Mutating a minibinder against a phosphoribosyltransferase domain-containing protein

The target is a phosphoribosyltransferase domain-containing protein from Actinomycetota.

Target sequence: MTTSSPGDRDGSGDPDGAIGSGGPDREVLTWSTFGQAVRDLASAIARDGYRPAVMLGIARGGLPLAAGLAYALDVKETATINVEFYTGVDSRLPEPVVLAPSVDLSELAGRDVLVVDDVADTGRTLGVVVRMCAEAGVRARAAVVYRKPTTTLAPEYAWKETDRWIDFPWSVQGPVPELGAALPSA

Starting binder: MKPYTEEQAEEKIFDGFFFAYLIARFELRKTGSKEAAKKLYEESLSDPQKVYDYLKERSDTSKSFEEEKEEFFELFEEELEKELKKLQ

Predicted structure:
């Protein structure tokens, strides 16, 4: 009934991976290694001769890489899109819904846009966004930090392939405990 | 022990077929042709096939690819017909 796209809900970035063991089977990405991944991806994109005009991050998991690539590739126009999947009363299948705040894709018509996410597990969200871009007349390519062997959509750029559970540095810890504390008196 | 549970594998296989359905739905909306949409759906099934082949050796799934395809096809036809009615 209710479903989230794999790989980018509630900040975890990876809803499941291979099971059977915990610590040794995890793919751990540190902030430091992530910085290198940004440079490696940007270099691969540039060597491929690709010069996107707009960086489009899929919220939230894609935003760290989108920000890093925007600087590394000197892309000054950035945008965010938030997509969720819901099963409506008239459908037995999930429906993609763009939630506010999100870019209006029609404003990007005719542009070369790099769509960015943290992981392509099955590729569902990424594929939907790329399709929405195509329908709006946008020339989209996709970049991720990780792709999993289970993805049906192959992004043009992926830093690494893994089938392990991924610990992303922005989500391995939960929200700060201060969110549950009483606000101090002004 | 297998890396994926049957439930995990089934969810990922489902997403492969679901994306093939979305490709077909975009074609239906563009052309108004159910035949063109069904053709594109069938052409898109090589990707879920590859995902199935990867997961079959790494999970306890008991269904063949053809069984998975047949089960999803019932959903596909029902939902595509609903979309066609919206165009009319």
């Amino acid at each position: 009934m209710t479903t989230s796209s794999p790989g980018d809900r509630d900040g975890s970035g990876d809803p499941d991976g291979a099971i059977g063991s915990g610590g040794p089977d995890r793919e751990v990405l540190t902030w430091s290694t992530f910085g290198q991944a940004v440079r490696d991806l940007a270099s691969a994109i540039a060597r491929d001769g690709y010069r996107p005009a707009v960086m489009l991050g899929i919220a939230r998991g894609g935003l760290p890489l989108a920000a890093g690539l925007a600087y590394a590739l000197d892309v000054k126009e950035t945008a965010t899109i938030n997509v969720e999947f819901y099963t409506g009363v008239d459908s037995r299948l999930p429906e993609p819904v763009v939630l506010a705040p999100s870019v209006d894709l029609s404003e990007l018509a005719g542009r070369d846009v790099l769509v960015v996410d943290d992981v392509a597990d099955t590729g569902r969200t990424l594929g939907v966004v790329v399709r929405m871009c195509a329908e709006a007349g946008v020339r989209a390519r996709a970049a991720v930090v990780y792709r999993k062997p289970t993805t049906t959509l192959a992004p043009e750029y992926a830093w690494k392939e893994t089938d392990r559970w991924i610990d992303f540095p922005w989500s391995v810890q939960g929200p700060v405990p201060e969110l549950g504390a009483a606000l101090p008196s002004a | 022990m297998k890396p994926y549970t049957e439930e995990q594998a089934e969810e990922k296989i489902f997403d492969g077929f679901f994306f093939a359905y979305l490709i077909a739905r975009f074609e239906l909306r563009k052309t108004g042709s159910k035949e063109a949409a069904k053709k594109l759906y069938e052409e898109s099934l090589s990707d879920p096939q590859k995902v199935y082949d990867y997961l079959k050796e790494r999970s306890d799934t008991s269904k063949s690819f053809e069984e998975e395809k047949e089960e999803f096809f019932e959903l596909f036809e029902e939902e595509l017909e609903k979309e066609l009615k919206k165009l009319q």

All structures here are predicted, and every binding outcome is computed from their interfaces rather than measured.

Design 1 mutates the starting binder with Q8→R and F19→R in helix 1 and F72→L in helix 3. The original residues rest against target D16, G127 and L93, respectively. For this binder, predicted association with the target is strongly disfavored relative to the start, which remains the current lead. No reliable pose emerges. Burying a charge against G127 could be costly, but the three effects cannot be separated.

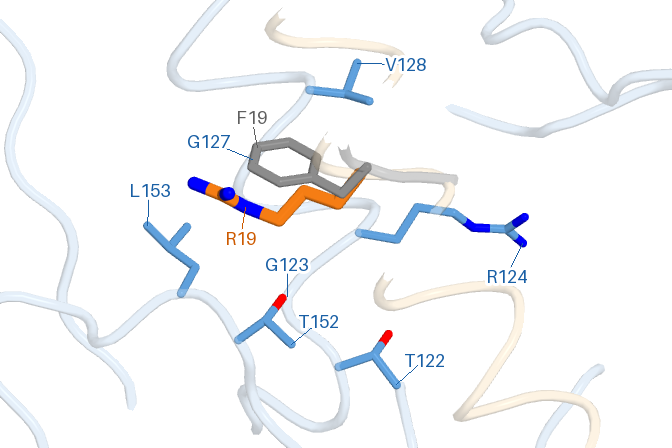
F19→R near target R124, G127, V128 and T152, with the old side chain gray, the new one orange and target residues blue. Dashes in these pictures mark polar contacts in a single prediction; the description keeps to bonds found in a majority of the models.

Design 2 makes G16→V in helix 1, where the glycine grazes target T152. The binder is predicted to stick far worse than the current lead. Its placement becomes uncertain, possibly because a branched side chain does not fit where glycine sat.

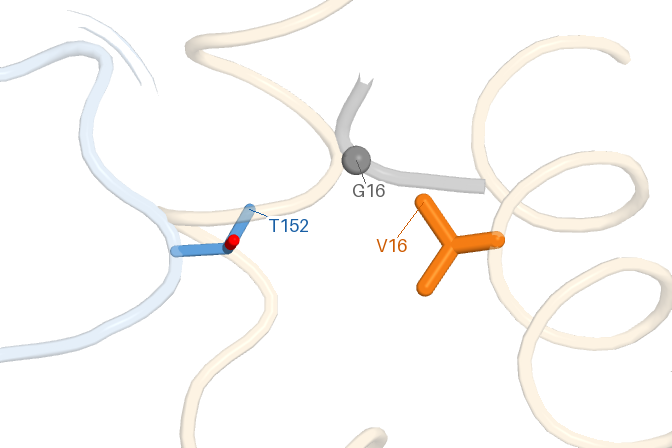
G16→V beside target T152, overlaid on the earlier pose.

Design 3 makes Y4→M in the binder's opening loop. The tyrosine lightly brushes target G17, A18, I19, T150 and D163. Swapping in methionine is expected to leave a much weaker binder. M4 finds no lasting contact, binder E79 stops packing against target R92, and binder E11 is no longer near target D16. The ring's light contacts may add up, or it may help position the loop.

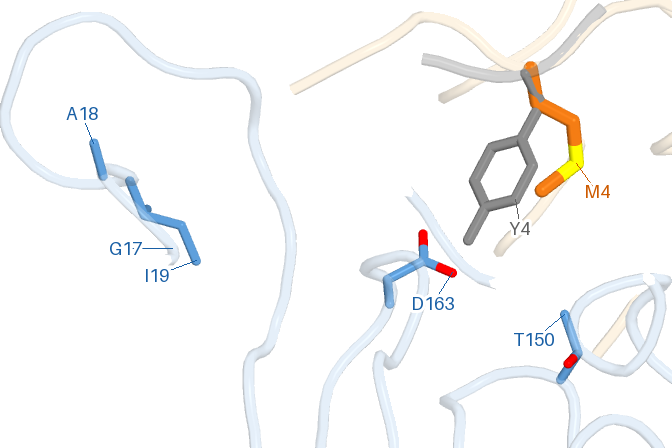
Y4→M with target G17, A18, I19, T150 and D163.

Design 4 combines F14→K and F19→L in helix 1 with F72→L in helix 3. Binder F14 and F72 both lie against target L93, and F19 against target G127. Modelled association is heavily disfavored relative to the current lead. The binder has no dependable pose. Removing two rings around L93, one for a charged residue, may spoil a hydrophobic cluster, though no mutation is isolated.

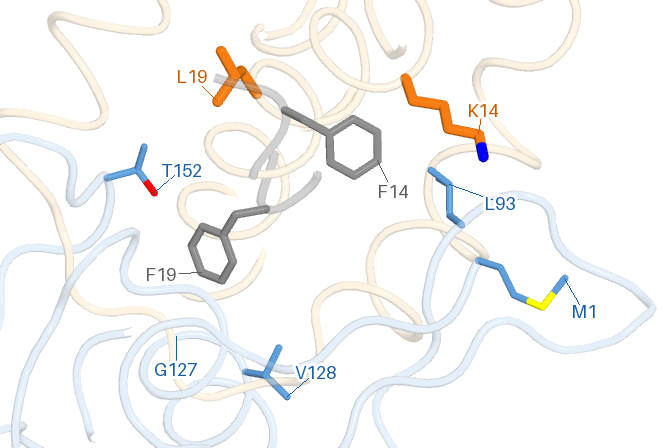
F19→L and F14→K with target L93, G127 and V128, overlaid on the earlier pose.

Design 5 pairs F18→D in helix 1 with D47→N in helix 2. Binder F18 nestles among target F85, L93, P94 and R124, while D47 meets target T152. In the prediction, this binder sticks far worse than the current lead. Its position is unresolved. A carboxylate in a largely nonpolar pocket is the likelier cause, although D47→N may contribute.

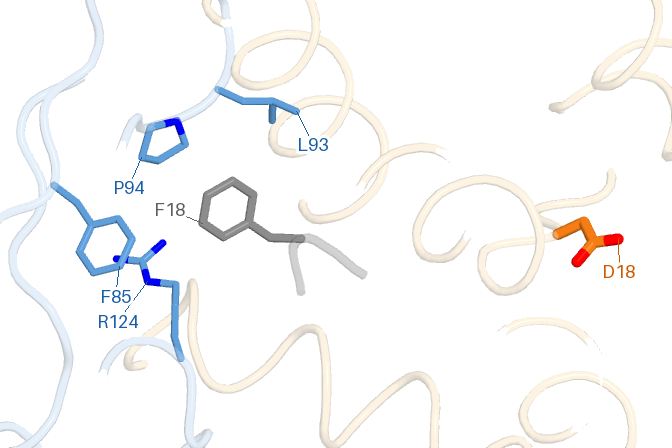
F18→D among target F85, L93, P94 and R124, overlaid on the earlier pose.

Design 6 carries Y4→F in the opening loop and Y21→S in helix 1. Binder Y4 skims target G17 to I19, T150 and D163, and Y21 leans on target L93. These swaps are predicted to weaken binding greatly. With no trustworthy pose, the cause could be the missing hydroxyl at position 4, the missing ring at 21, or both.

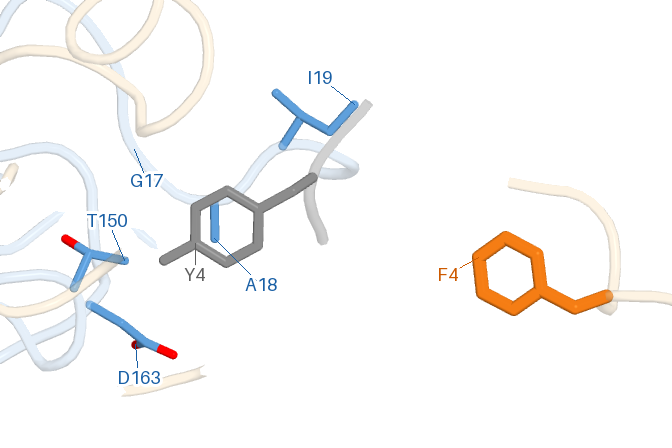
Y4→F near target A18, I19, T150 and D163, overlaid on the earlier pose.

Design 7 brings P3→K in the opening loop, R29→H in helix 1 and K50→R in helix 2. Binder P3 touches target A18 and shares a backbone hydrogen bond with target I19. R29 grazes target E95, and K50 has no consistent partner. Computed association is favored over the current lead, and all three mutations carry forward.

K3 now lies against target D163 and hydrogen-bonds to its backbone, R50 bonds to the backbone of target P149 and T151, and H29 holds no regular contact. Target D16 loses both its salt bridge with binder K12 and its like-charge neighbor, binder E11. The new backbone bonds plausibly explain the gain, since arginine can donate hydrogen bonds in several directions, but the credit belongs to the set.

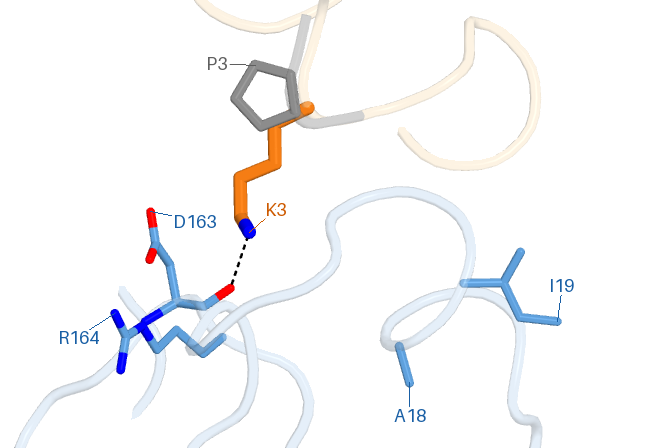
P3→K with target A18, I19, D163 and R164.

Design 8 makes Y21→G in helix 1, D47→L in helix 2 and L75→Q in helix 3. Y21 contacts target L93, D47 target T152, and L75 target R92 and L93. The binder is modelled as sticking much worse than the current lead. L47 and Q75 keep their neighbors, but G21 loses L93. Binder V51 also leaves target T150, while F19 reaches target T152. Both designs lacking Y21 fare badly, suggesting that its ring matters, though neither changes it alone.

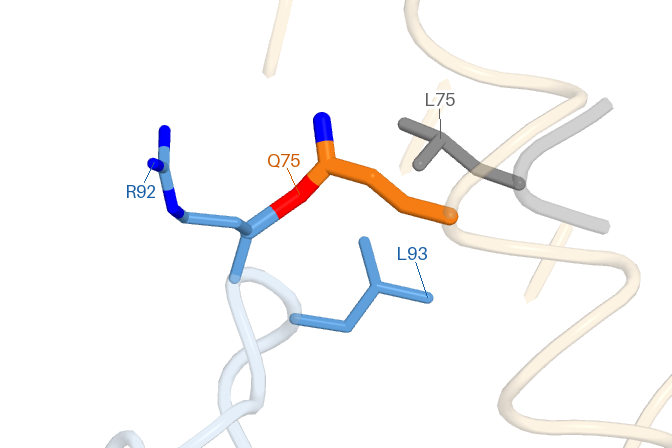
L75→Q beside target R92 and L93.

Design 9 makes L22→F in helix 1, where leucine only just reaches target V128. Swapping in phenylalanine gives a stronger predicted binder, which becomes the current lead. F22 fits against target P96, V128 and R131, and binder K12 regains its salt bridge with target D16. The larger ring probably fills nonpolar space that leucine leaves open.

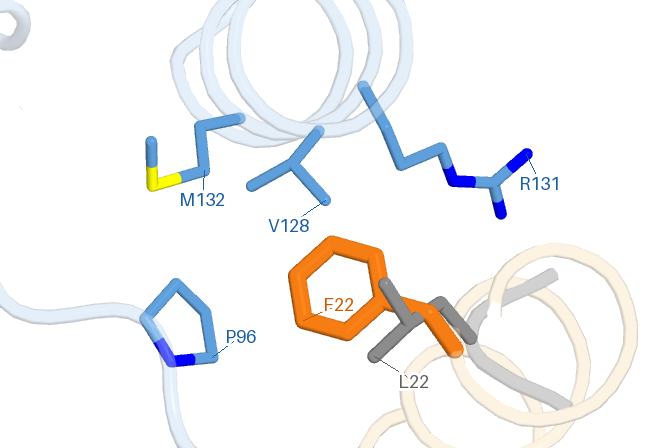
L22→F with target P96, V128, R131 and M132.

Design 10 combines F19→L and F26→M in helix 1. F19 covers target G127, and F26 lies along target R131 and E135. Predicted association is favored over the current lead, so this design takes its place. Both new residues keep the same partners, and the contacts do not explain the gain. Slimmer side chains may simply fit better. F19→L also appears in design 4, which suggests that its companions caused that loss, although the background differs.

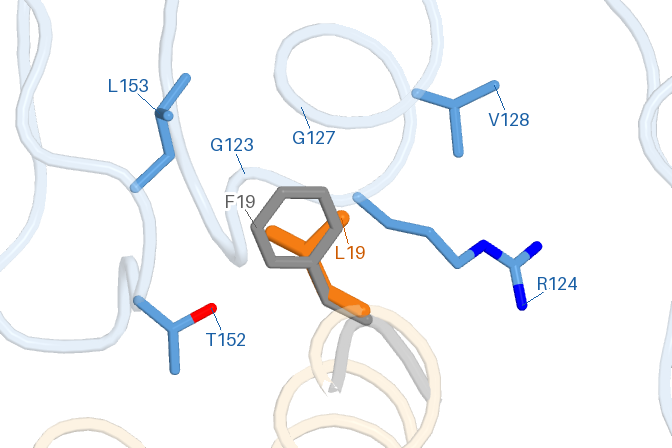
F19→L near target R124, G127, V128 and T152.

Design 11 pairs F18→W in helix 1 with P48→V in helix 2. In the current lead, F18 contacts target F85, P94 and R124, and P48 brushes target T152. The binder is predicted to stick about as well as the current lead, which stays. W18 adds target L93, P96 and V128, plus a hydrogen bond to the P94 backbone, while V48 still only brushes T152. Binder E79 loses target S91, and binder E83 is no longer near target E95. Gains and losses may cancel.

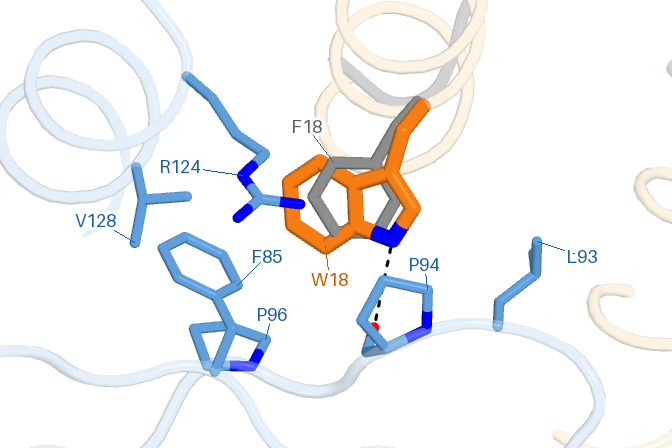
F18→W among target F85, L93, P94, P96, R124 and V128.

Design 12 makes E77→K in helix 3, at a position with no persistent target contact. The swap is expected to leave a far weaker binder. No reliable pose appears, and direct contacts offer no explanation. Reversing the charge might disturb the binder's own helices.

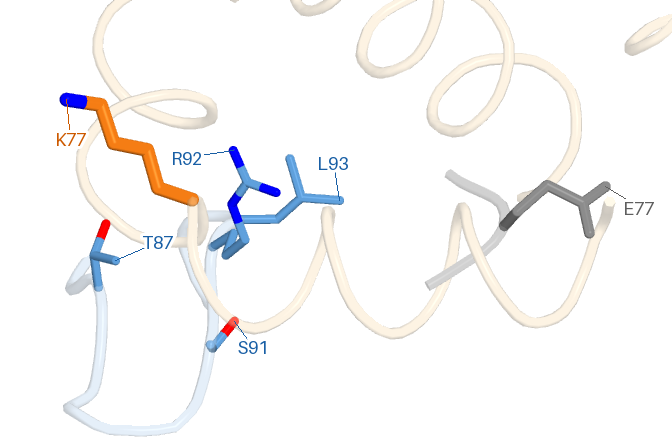
E77→K with target T87, S91, R92 and L93, overlaid on the earlier pose.

Design 13 combines E11→K in helix 1 with R58→N in helix 2. Neither original residue steadily touches the target in the current lead. Computed association is strongly disfavored. The binder's placement is uncertain, and this pair alone cannot show which mutation is responsible.

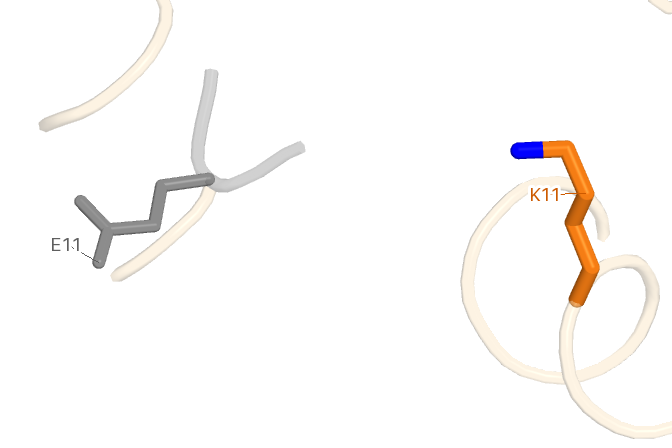
E11→K overlaid on the earlier pose, with no target residue close enough to draw.

Design 14 carries D15→E and G16→A in helix 1 and E74→K in helix 3. D15 sits against target T122 and R124, hydrogen-bonding to the first and forming a salt bridge with the second. G16 grazes target T152, and E74 has no regular partner. The binder is predicted to stick far worse than the current lead. It has no settled pose. Glutamate may overshoot the polar site, alanine may crowd position 16 as valine perhaps does, or the charge reversal may matter.

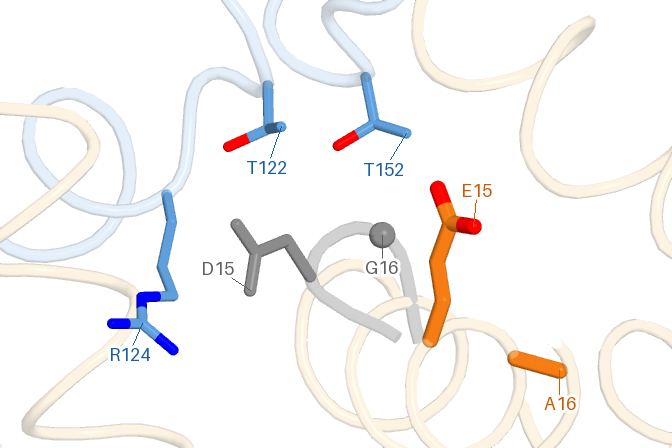
D15→E and G16→A with target T122, R124 and T152, overlaid on the earlier pose.

Design 15 makes E11→K alone, at a helix 1 position without a steady target partner. The swap leaves a roughly equal binder in the prediction and is not kept. K11 likewise stays clear of the target, which points to R58→N as the problem in design 13.

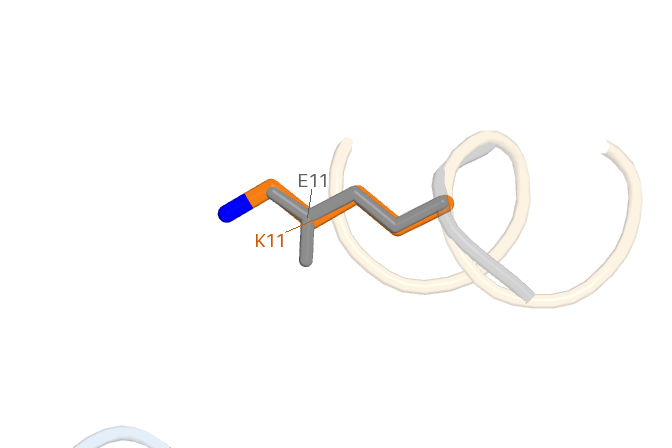
E11→K, with no target residue close enough to draw.

Design 16 makes R58→N alone in helix 2, where arginine has no lasting target contact. Modelled association is heavily disfavored relative to the current lead. No dependable pose forms, so this mutation is enough to reproduce the loss in design 13. Contacts do not say why. Arginine may support the binder's fold, and asparagine is a poorer helix former.

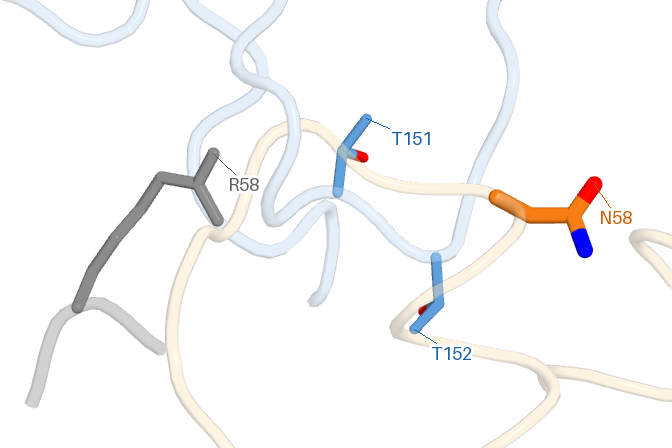
R58→N near target T151 and T152, overlaid on the earlier pose.

Design 17 makes P48→V alone in helix 2, where proline skims target T152. The binder is expected to stick about as well as the current lead, which is retained. V48 touches T152 just as lightly, probably explaining the tolerance. Binder L19 gains target L153, M26 loses target R131, and E83 is no longer close to target E95.

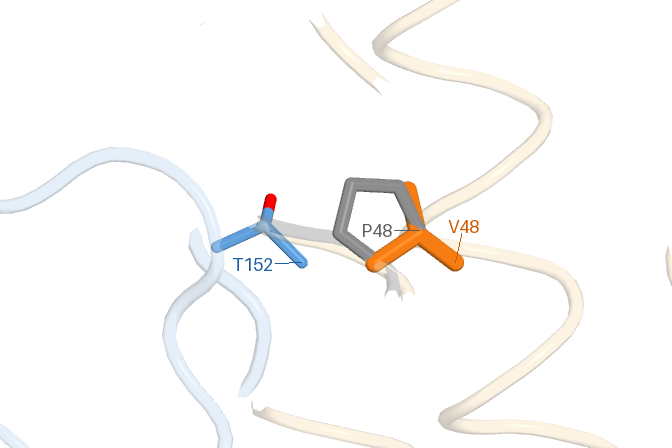
P48→V beside target T152.

Design 18 pairs F18→W in helix 1 with D47→E in helix 2. F18 meets target F85, P94 and R124, and D47 meets target T152. These swaps leave predicted binding about the same, and neither is kept. W18 again adds target P96, V128 and the bond to the P94 backbone, while E47 retains T152. Binder E27 gains a salt bridge with target R131, and K30 reaches target E135. Binder F76 replaces F14 and F72 against target L93, and E79 loses its hydrogen bond to target S91. The interface seems to trade contacts without a net benefit.

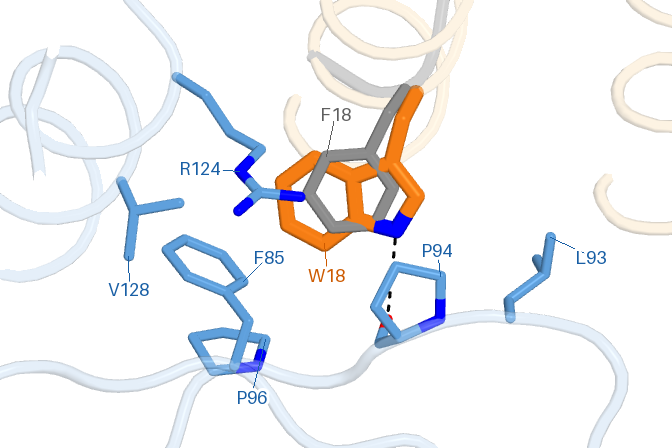
F18→W with target F85, L93, P94, P96, R124 and V128.

The best binder overall is design 10, carrying P3→K, F19→L, L22→F, F26→M, R29→H and K50→R. Its interface is confidently modelled, and its predicted binding is far better than that of the start.

Final binder: MKKYTEEQAEEKIFDGFFLAYFIARMELHKTGSKEAAKKLYEESLSDPQRVYDYLKERSDTSKSFEEEKEEFFELFEEELEKELKKLQ

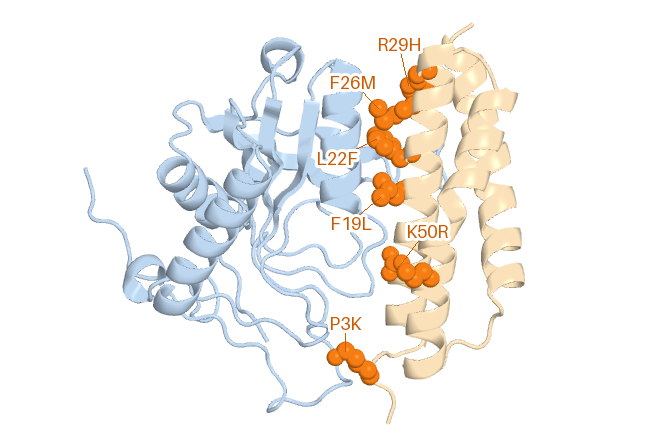
The final complex, with the target pale blue, the binder pale orange and side chains that differ from the start as orange spheres.

The predictions favor a hydrophobic face on binder helix 1. This means an aromatic at 18, either phenylalanine or tryptophan, against target F85, P94 and R124, and phenylalanine at 22 against target P96, V128 and R131, the only gain traced to a single mutation. Binder F14, Y21, F72 and L75 surround target L93, and L19 with M26 is preferred over two phenylalanines.

Polar contacts border this face in the favored model. Binder K12 pairs with target D16 and D121, D15 with target T122 and R124, R25 with target E95, and E78 with target R92. Long hydrogen-bond donors at binder positions 3 and 50 reach the target backbone at D163 and at P149 and T151.

The predictions disfavor valine at binder position 16 and methionine at 4, along with combinations that put charged or small residues at 14, 18 or 21. They tolerate E11→K and P48→V but favor keeping R58 and E77, so a residue with no steady target contact is not necessarily free to change.